Minibinder design review: a bacterial tetratricopeptide repeat protein

The target is a bacterial tetratricopeptide repeat protein, or possibly one domain of it, and the binder is a 92-residue minibinder. Every structure and binding effect described here is a prediction, and nothing has been measured.

Target sequence: MISNIHNIYLRGERAYKNNKFGEAKKHLMSVVEHDTNHYASYLLLFEILNNSQSSQLQQVVKELKRINPAIVLEYKPVPKPKKISKEVNLVTISYIKLMLLQGKIIKAKRSLNTIINHGKTKKQILEAKKILKDLN

Starting binder sequence: MSLRSRIYSSAILGAKALSEGKVKEAEKYFREFERDLRRYLKEKGVKLSVSEAASYFYRRVEKREKGPLSLSQQAEIANGLDEMFSKIESKA

This is the structural model for those sequences.
Amino acid sequence: MISNIHNIYLRGERAYKNNKFGEAKKHLMSVVEHDTNHYASYLLLFEILNNSQSSQLQQVVKELKRINPAIVLEYKPVPKPKKISKEVNLVTISYIKLMLLQGKIIKAKRSLNTIINHGKTKKQILEAKKILKDLN
Amino acid sequence: MSLRSRIYSSAILGAKALSEGKVKEAEKYFREFERDLRRYLKEKGVKLSVSEAASYFYRRVEKREKGPLSLSQQAEIANGLDEMFSKIESKA
């Protein structure tokens, strides 16, 4: 049993190092099906699933934290919902246009980039991109 | 936190500290790792010594170049811990 799981893991690790992520995922999932405590497999699965934004990511994170509660994981950024929305809403397109009329070009550009990166609606983001393009 | 989880946490924190040149911090974590590993071996009734069990992990740590560990590099080190626990638990 130990040598079989170890060999399957090594196949997954090798596939991962060769950028064969589908193959790696298949092997690593097989490892954790047989050994739910196989920490190394969950680490590589996290790397694969985080890059593909898979719905399976959160279960892998749960297992990693169960085995090693001290783990520090870097996720892809998640849009911030409510309090950042208030700041973005206070810095509206209309307010930015007032900044531009006042000659506050640098401040306006920073505010436009905030909307582009953290805005809640596609319309708001697209309008901010258009204004920023016209300023450059 | 279970004893098994404490062993994982101490071992990985020690390896990370060592990779960053924080030798005294690493030594502290490795002492905690070995202390808890000794308790784990006793709880399982396994004749394997702490030194023999820990060798699965230390072998992976000793071969590493200095610098911050990526998660992939942590996985290589962690595979040593997974093998260690597999060995212990198969003998229990």

The site on the target is mostly helical. One stretch presents H6, Y9, L10, E13, Y16 and K17. Another runs from loop residues N37 and H38 into a helix carrying Y39, A40, L43, L44, F46 and E47. A third passes from helical R66 and I67 into a loop of N68, P69 and A70. The binder meets this surface with its N-terminus, helix 1 and helix 4. Each candidate is made from the running best and compared with it, beginning with the starting design.

The first candidate is N79F, in binder helix 4, where the asparagine rests against target Y9. It outperforms the starting design in silico by a wide margin and becomes the running best. The phenylalanine keeps the contact with target Y9 and also reaches H6, L10 and H38, while binder E83 loses its hydrogen bond to target H6. A broad, flat ring probably fills this largely aromatic patch better than a small amide does.

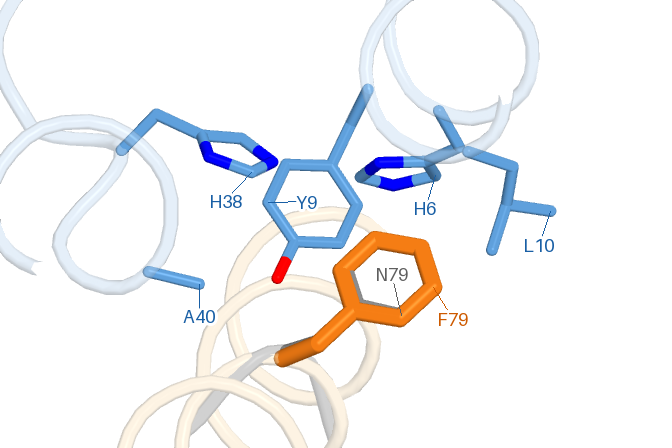
Binder replacement N79F beside target H6, Y9, L10 and H38, with the old side chain gray, the new one orange and target residues blue. The close-ups each come from a single predicted structure, whose polar contacts are dashed; the text follows the consensus of the predictions, so the two can differ.

F79E exchanges that ring, which lies against target H6, Y9, L10 and H38, for a carboxylate. The candidate comes out far behind in the prediction. Glutamate retains only target Y9, and a new contact between binder A75 and target A40 does not compensate. The likely costs are lost packing and a charge that is hard to hydrate in this patch.

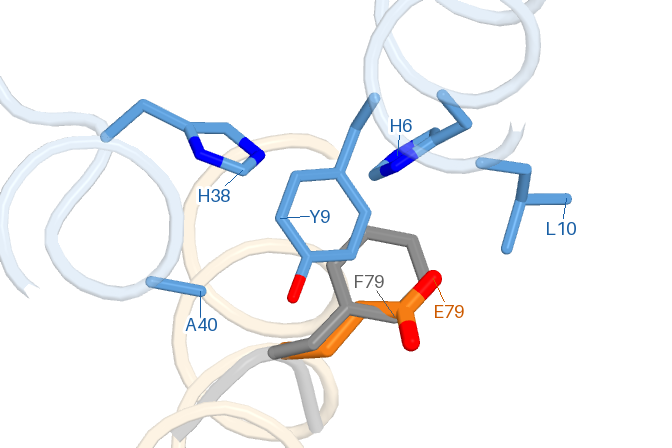
Binder replacement F79E among target H6, Y9, L10 and H38.

D82V alters a helix 4 aspartate that sits against target H38 and Y39 and hydrogen-bonds to the backbone of Y39 and A40. The calculation strongly disfavors it and gives no reliable bound arrangement. Aspartate is well suited to accepting hydrogen bonds from exposed backbone amides at the start of a helix. The valine side chain cannot do this, so the replacement plausibly removes an anchor.

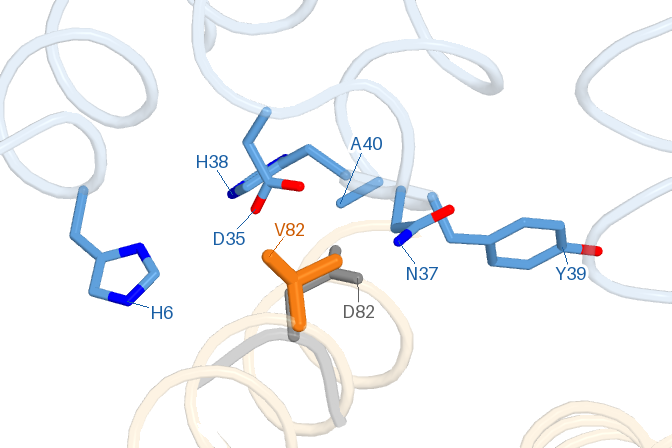
Binder replacement D82V, laid onto the earlier design's pose, near target N37, H38, Y39 and A40.

E83D shortens the neighboring binder glutamate, which leans on target H6. This candidate is inferior by the score. The aspartate forms a hydrogen bond to target H6. Elsewhere, binder A75 gains contact with target A40, and binder S5 loses contact with target P69. These mixed changes do not clearly explain the result.

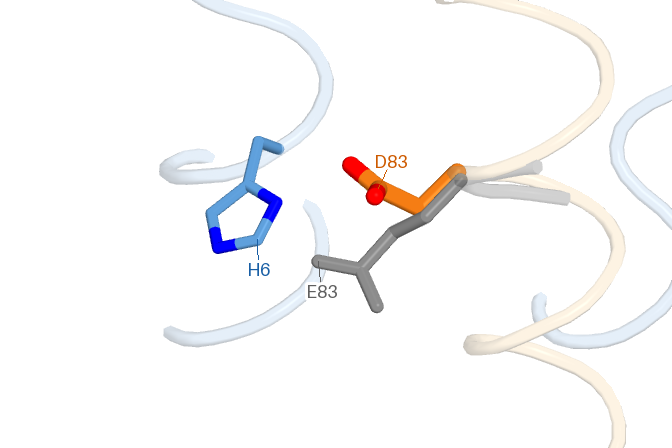
Binder replacement E83D next to target H6.

S9N/A78D changes both interface helices. Binder S9, in helix 1, hydrogen-bonds to target N68, and binder A78, in helix 4, nestles against target Y39 and A40. The pair underperforms heavily in silico, and the binder cannot be placed with confidence. Forcing a charged group into an alanine-sized space is a plausible cause, but this candidate does not separate the two replacements.

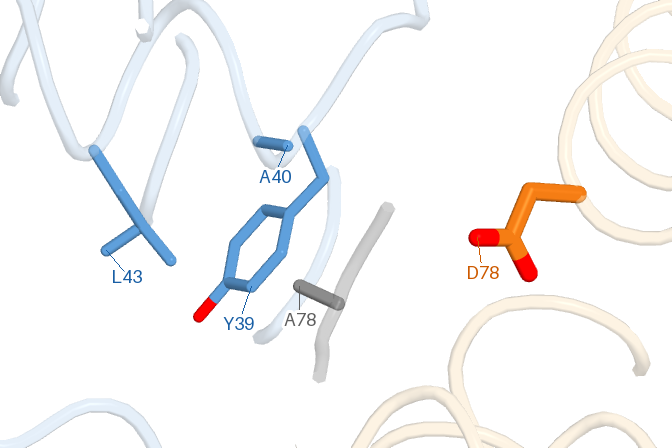
Binder replacement A78D, laid onto the earlier design's pose, with target Y39, A40 and L43.

A75V enlarges a helix 4 alanine that faces target L43 and L44. In the prediction it falls far behind the running best. Valine still meets both leucines, and contacts appear from binder Y8, L13 and F79 to target N37, A70 and A40, respectively. However, binder L71 leaves target L43, binder S5 leaves target P69, and binder E76 loses its salt bridge to target K17. A branched side chain may be too bulky here, shifting the way the whole binder sits.

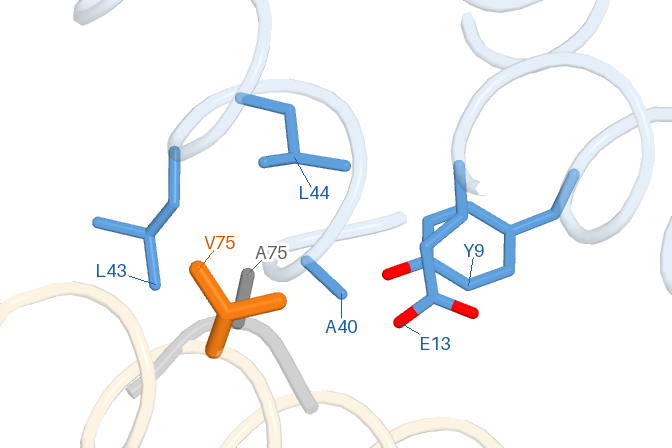
Binder replacement A75V with target A40, L43 and L44.

L71R/E83R places two arginines in helix 4. Binder L71 lies across target L43, F46 and E47, and binder E83 touches target H6. The combination is disfavored by the calculation. Binder R71 forms salt bridges with target E47 and E74 but gives up L43 and F46. Binder R83 stays on target H6, and binder A75 loses target L43. Exposed salt bridges may be a poor trade for nonpolar packing, although either arginine could contribute.

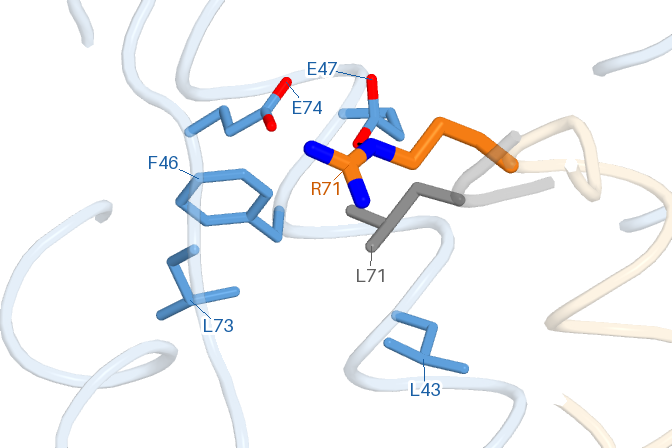
Binder replacement L71R near target L43, F46, E47 and E74.

F79M puts a flexible nonpolar chain in place of the binder ring that contacts target H6, Y9, L10 and H38. By the score it is far inferior, and no trustworthy pose emerges. Taken with the asparagine and glutamate results, this suggests that the patch needs the shape and rigidity of an aromatic ring as well as nonpolar character.

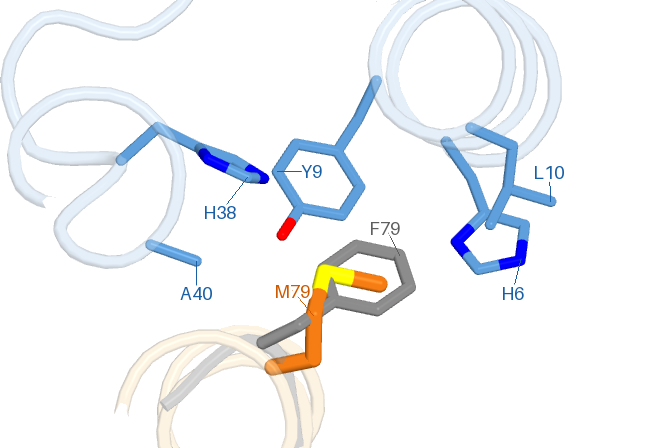
Binder replacement F79M with target H6, Y9, L10 and H38.

L71M/S72K changes adjacent residues in helix 4. The leucine covers target L43, F46 and E47, while the serine only grazes target Y16, L44 and E47. This candidate underperforms in silico by a large margin. Methionine keeps target L43 and E47 but misses F46, and lysine settles against target Y16 and K17. The lost aromatic contact and the closeness of two lysines are both possible costs, and their shares cannot be told apart.

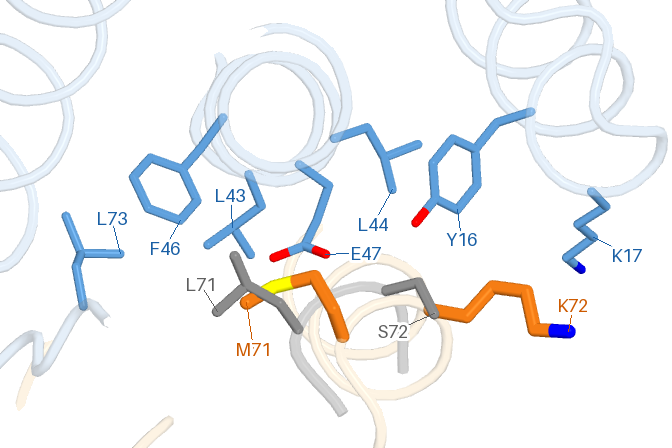
Binder replacements L71M/S72K with target Y16, K17, L43, F46 and E47.

A75T/E83R replaces the binder alanine facing target L43 and L44 and the binder glutamate beside target H6. The calculation disfavors it sharply. Both new residues keep those partners, but binder L71 trades target L43 for Y16, binder E76 loses its salt bridge to target K17, and binder Y8 gains a hydrogen bond to the backbone of target N37. The resemblance to A75V suggests that branching at position 75 again disturbs the fit, though E83R may share the blame.

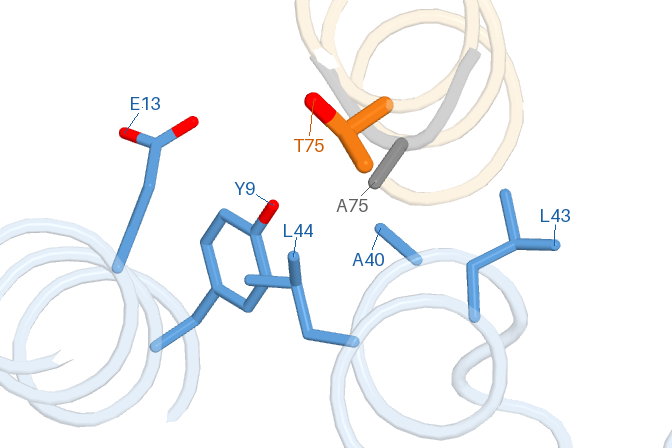
Binder replacement A75T with target A40, L43 and L44.

M1W/I12M is made on a running best that still carries only N79F. Binder M1, in the N-terminal loop, touches target P69, and binder I12, in helix 1, just brushes target Y39 and N68. The pair comes out ahead in the prediction, and both replacements are carried forward. Tryptophan spans target P69 and A70, binder L13 also gains target A70, and binder M12 remains marginal. Wider coverage of the target loop is a reasonable explanation, but neither replacement is tested alone.

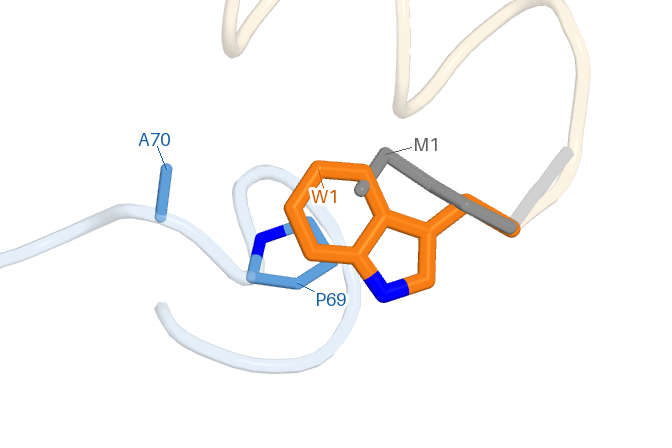
Binder replacement M1W beside target P69 and A70.

S9N, now by itself, changes the helix 1 serine that hydrogen-bonds to target N68. It underperforms the new running best in silico. Asparagine loses that bond and only skims target N68 and A70. Binder S5 also loses its links to target R66 and P69, and binder L13 leaves target A70. The short hydroxyl probably lets helix 1 lie close to the loop. The drop is smaller than for S9N/A78D, hinting that A78D has its own cost, although the backgrounds differ.

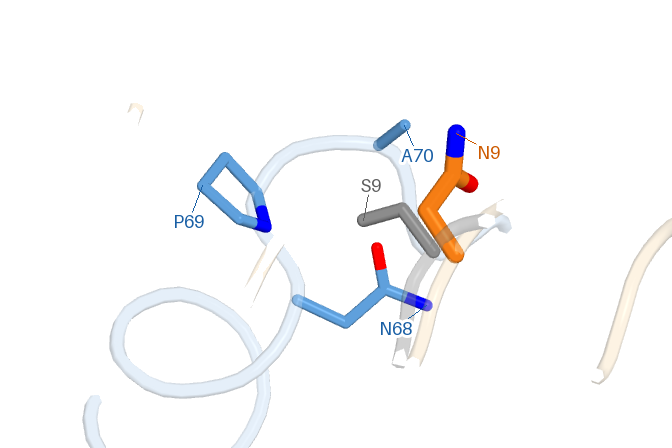
Binder replacement S9N with target N68, P69 and A70.

S5Y enlarges another helix 1 serine, which hydrogen-bonds to the backbone of target R66 and I67 and touches P69. The prediction puts this candidate far behind. Tyrosine instead hydrogen-bonds to target N37 and R66 and rests on I67, and binder Y8 gains a bond to the backbone of target N37. These contacts apparently cannot replace the serine's close fit against the target backbone.

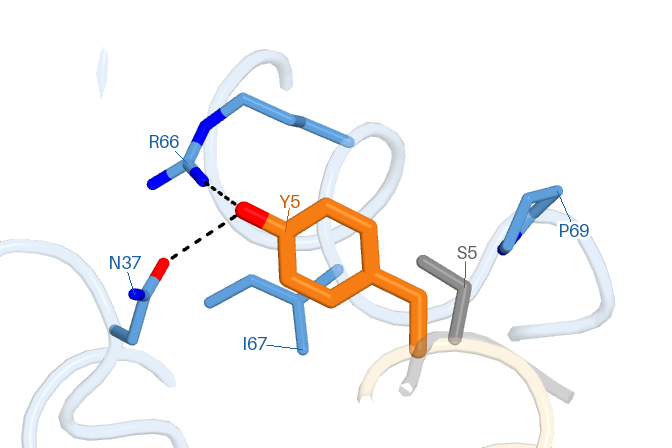
Binder replacement S5Y with target N37, R66, I67 and P69.

R4Y/S9N alters two helix 1 residues, an arginine lying against target N37 and the serine bonded to target N68. It is greatly inferior by the score. Tyrosine keeps the contact with target N37, while asparagine again loses the hydrogen bond, and binder S5 and L13 come away from target P69 and A70. Because S9N alone costs less, R4Y probably adds a penalty, which the contacts do not explain.

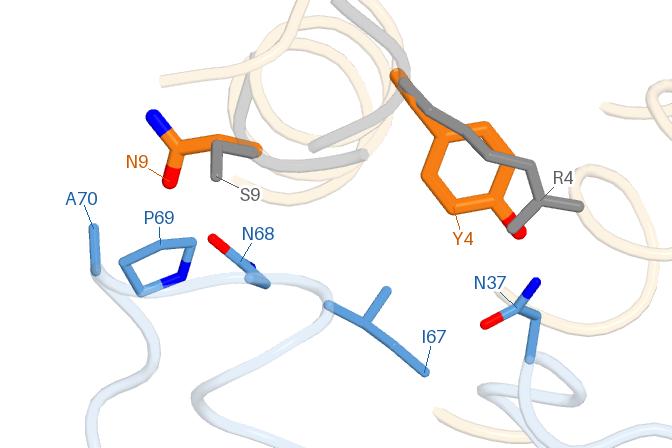
Binder replacements R4Y/S9N with target N37, N68, P69 and A70.

S5M/D82S replaces two binder residues that hydrogen-bond to the target backbone, the serine at target R66 and I67 and the aspartate at target Y39 and A40. The result is strongly disfavored by the calculation. Methionine touches only target P69, the new serine touches only target H38, and the backbone bonds disappear. This agrees with S5Y and D82V in suggesting that these bonds matter, without showing which loss weighs more.

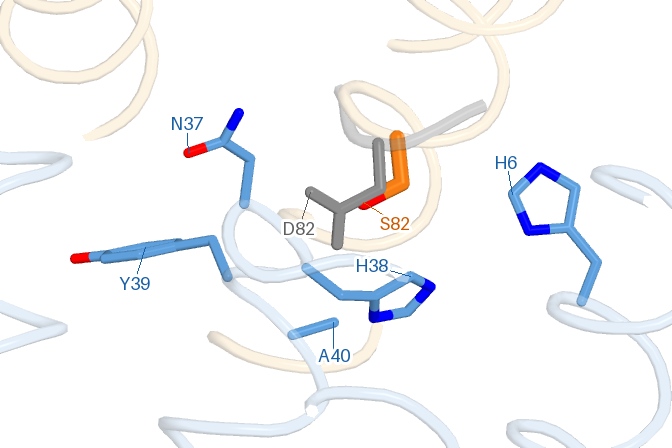
Binder replacement D82S with target H38, Y39 and A40.

W1F puts a smaller ring at the binder's N-terminus, where tryptophan covers target P69 and A70. It comes out about level in the prediction, so W1 stays. Phenylalanine contacts only target P69, and binder S5 loses its backbone bonds to target R66 and I67. Position 1 seems to accept either ring. The result also cautions that the value of S5 may lie in its small size as much as in its hydrogen bonds.

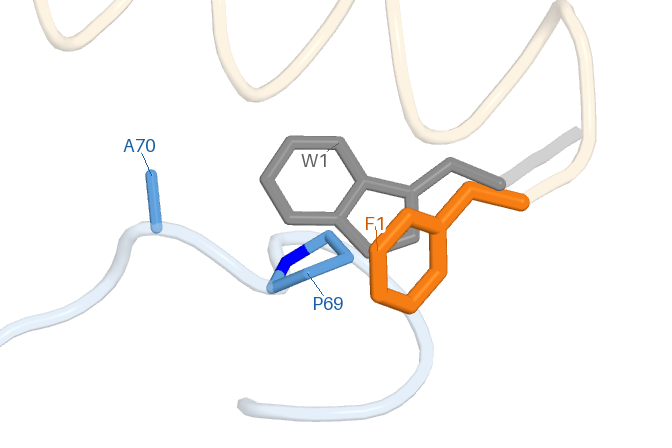
Binder replacement W1F beside target P69 and A70.

E76Q neutralizes a helix 4 glutamate that forms a salt bridge with target K17 but also sits near the like charge of target E13. The score is essentially unchanged, and the replacement is not kept. Glutamine makes only glancing contact with target Y9, E13 and K17. Removing an attraction and a repulsion together may leave little net effect.

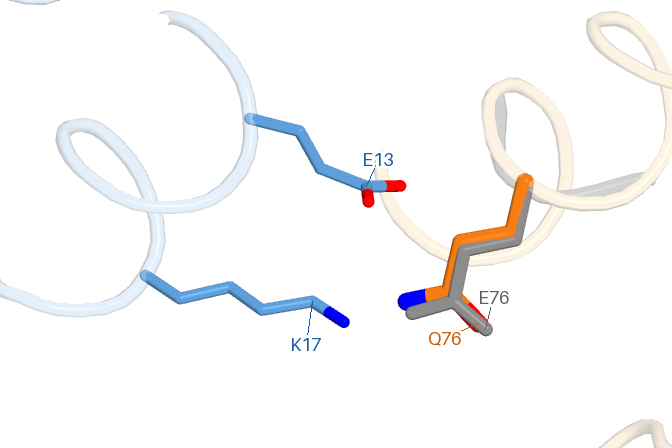
Binder replacement E76Q near target E13 and K17.

E76K reverses the charge of the same binder glutamate, paired with target K17 and close to target E13. In silico it roughly matches the running best, which keeps E76. The lysine now has target K17 as a like-charged neighbor. Since negative, neutral and positive residues fare alike, the target's opposing charges probably offset each other here.

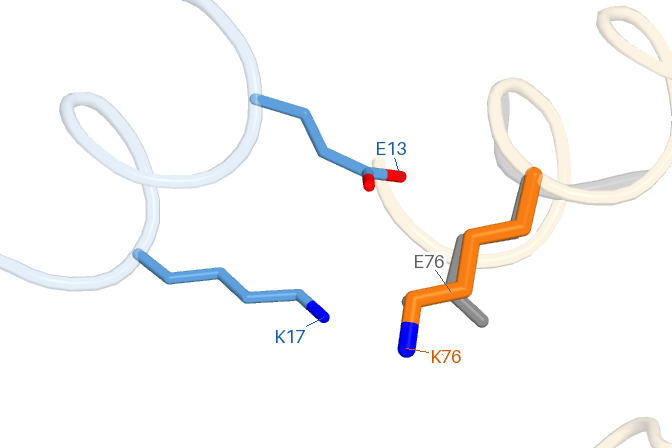
Binder replacement E76K near target E13 and K17.

The best design overall is M1W/I12M/N79F. It is far superior to the starting design by the score, and its interface is predicted with confidence.

Final binder sequence: WSLRSRIYSSAMLGAKALSEGKVKEAEKYFREFERDLRRYLKEKGVKLSVSEAASYFYRRVEKREKGPLSLSQQAEIAFGLDEMFSKIESKA

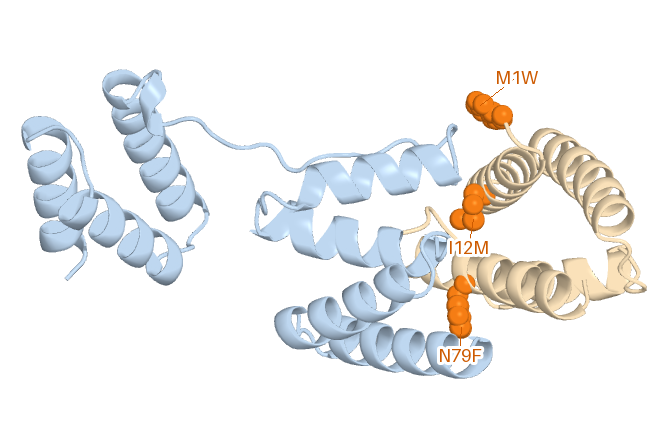
The whole final complex, with the target pale blue, the binder pale orange and the side chains of M1W/I12M/N79F as orange spheres.

The predictions favor a binder whose helix 4 sets an aromatic ring, F79, against target H6, Y9, L10 and H38, and an aspartate, D82, against the backbone of target Y39 and A40. They favor a small alanine at binder position 75, facing target L43 and L44. On the weaker evidence of paired replacements, they also favor alanine at 78 and leucine at 71, the latter covering target L43 and F46. In helix 1 they prefer serines at 5 and 9, close to target R66 through P69, and probably arginine at 4. Tryptophan and phenylalanine serve about equally at position 1, in designs that also carry M12.

The calculation is largely indifferent to charge at binder position 76 and prefers glutamate to aspartate at 83. It disfavors the non-aromatic residues tried at 79, loss of the carboxylate at 82, branching at 75 and larger residues at 5 or 9, and probably charge at 71 or 78. New salt bridges or hydrogen bonds bring no predicted benefit here when they come at the expense of the close fit of either helix.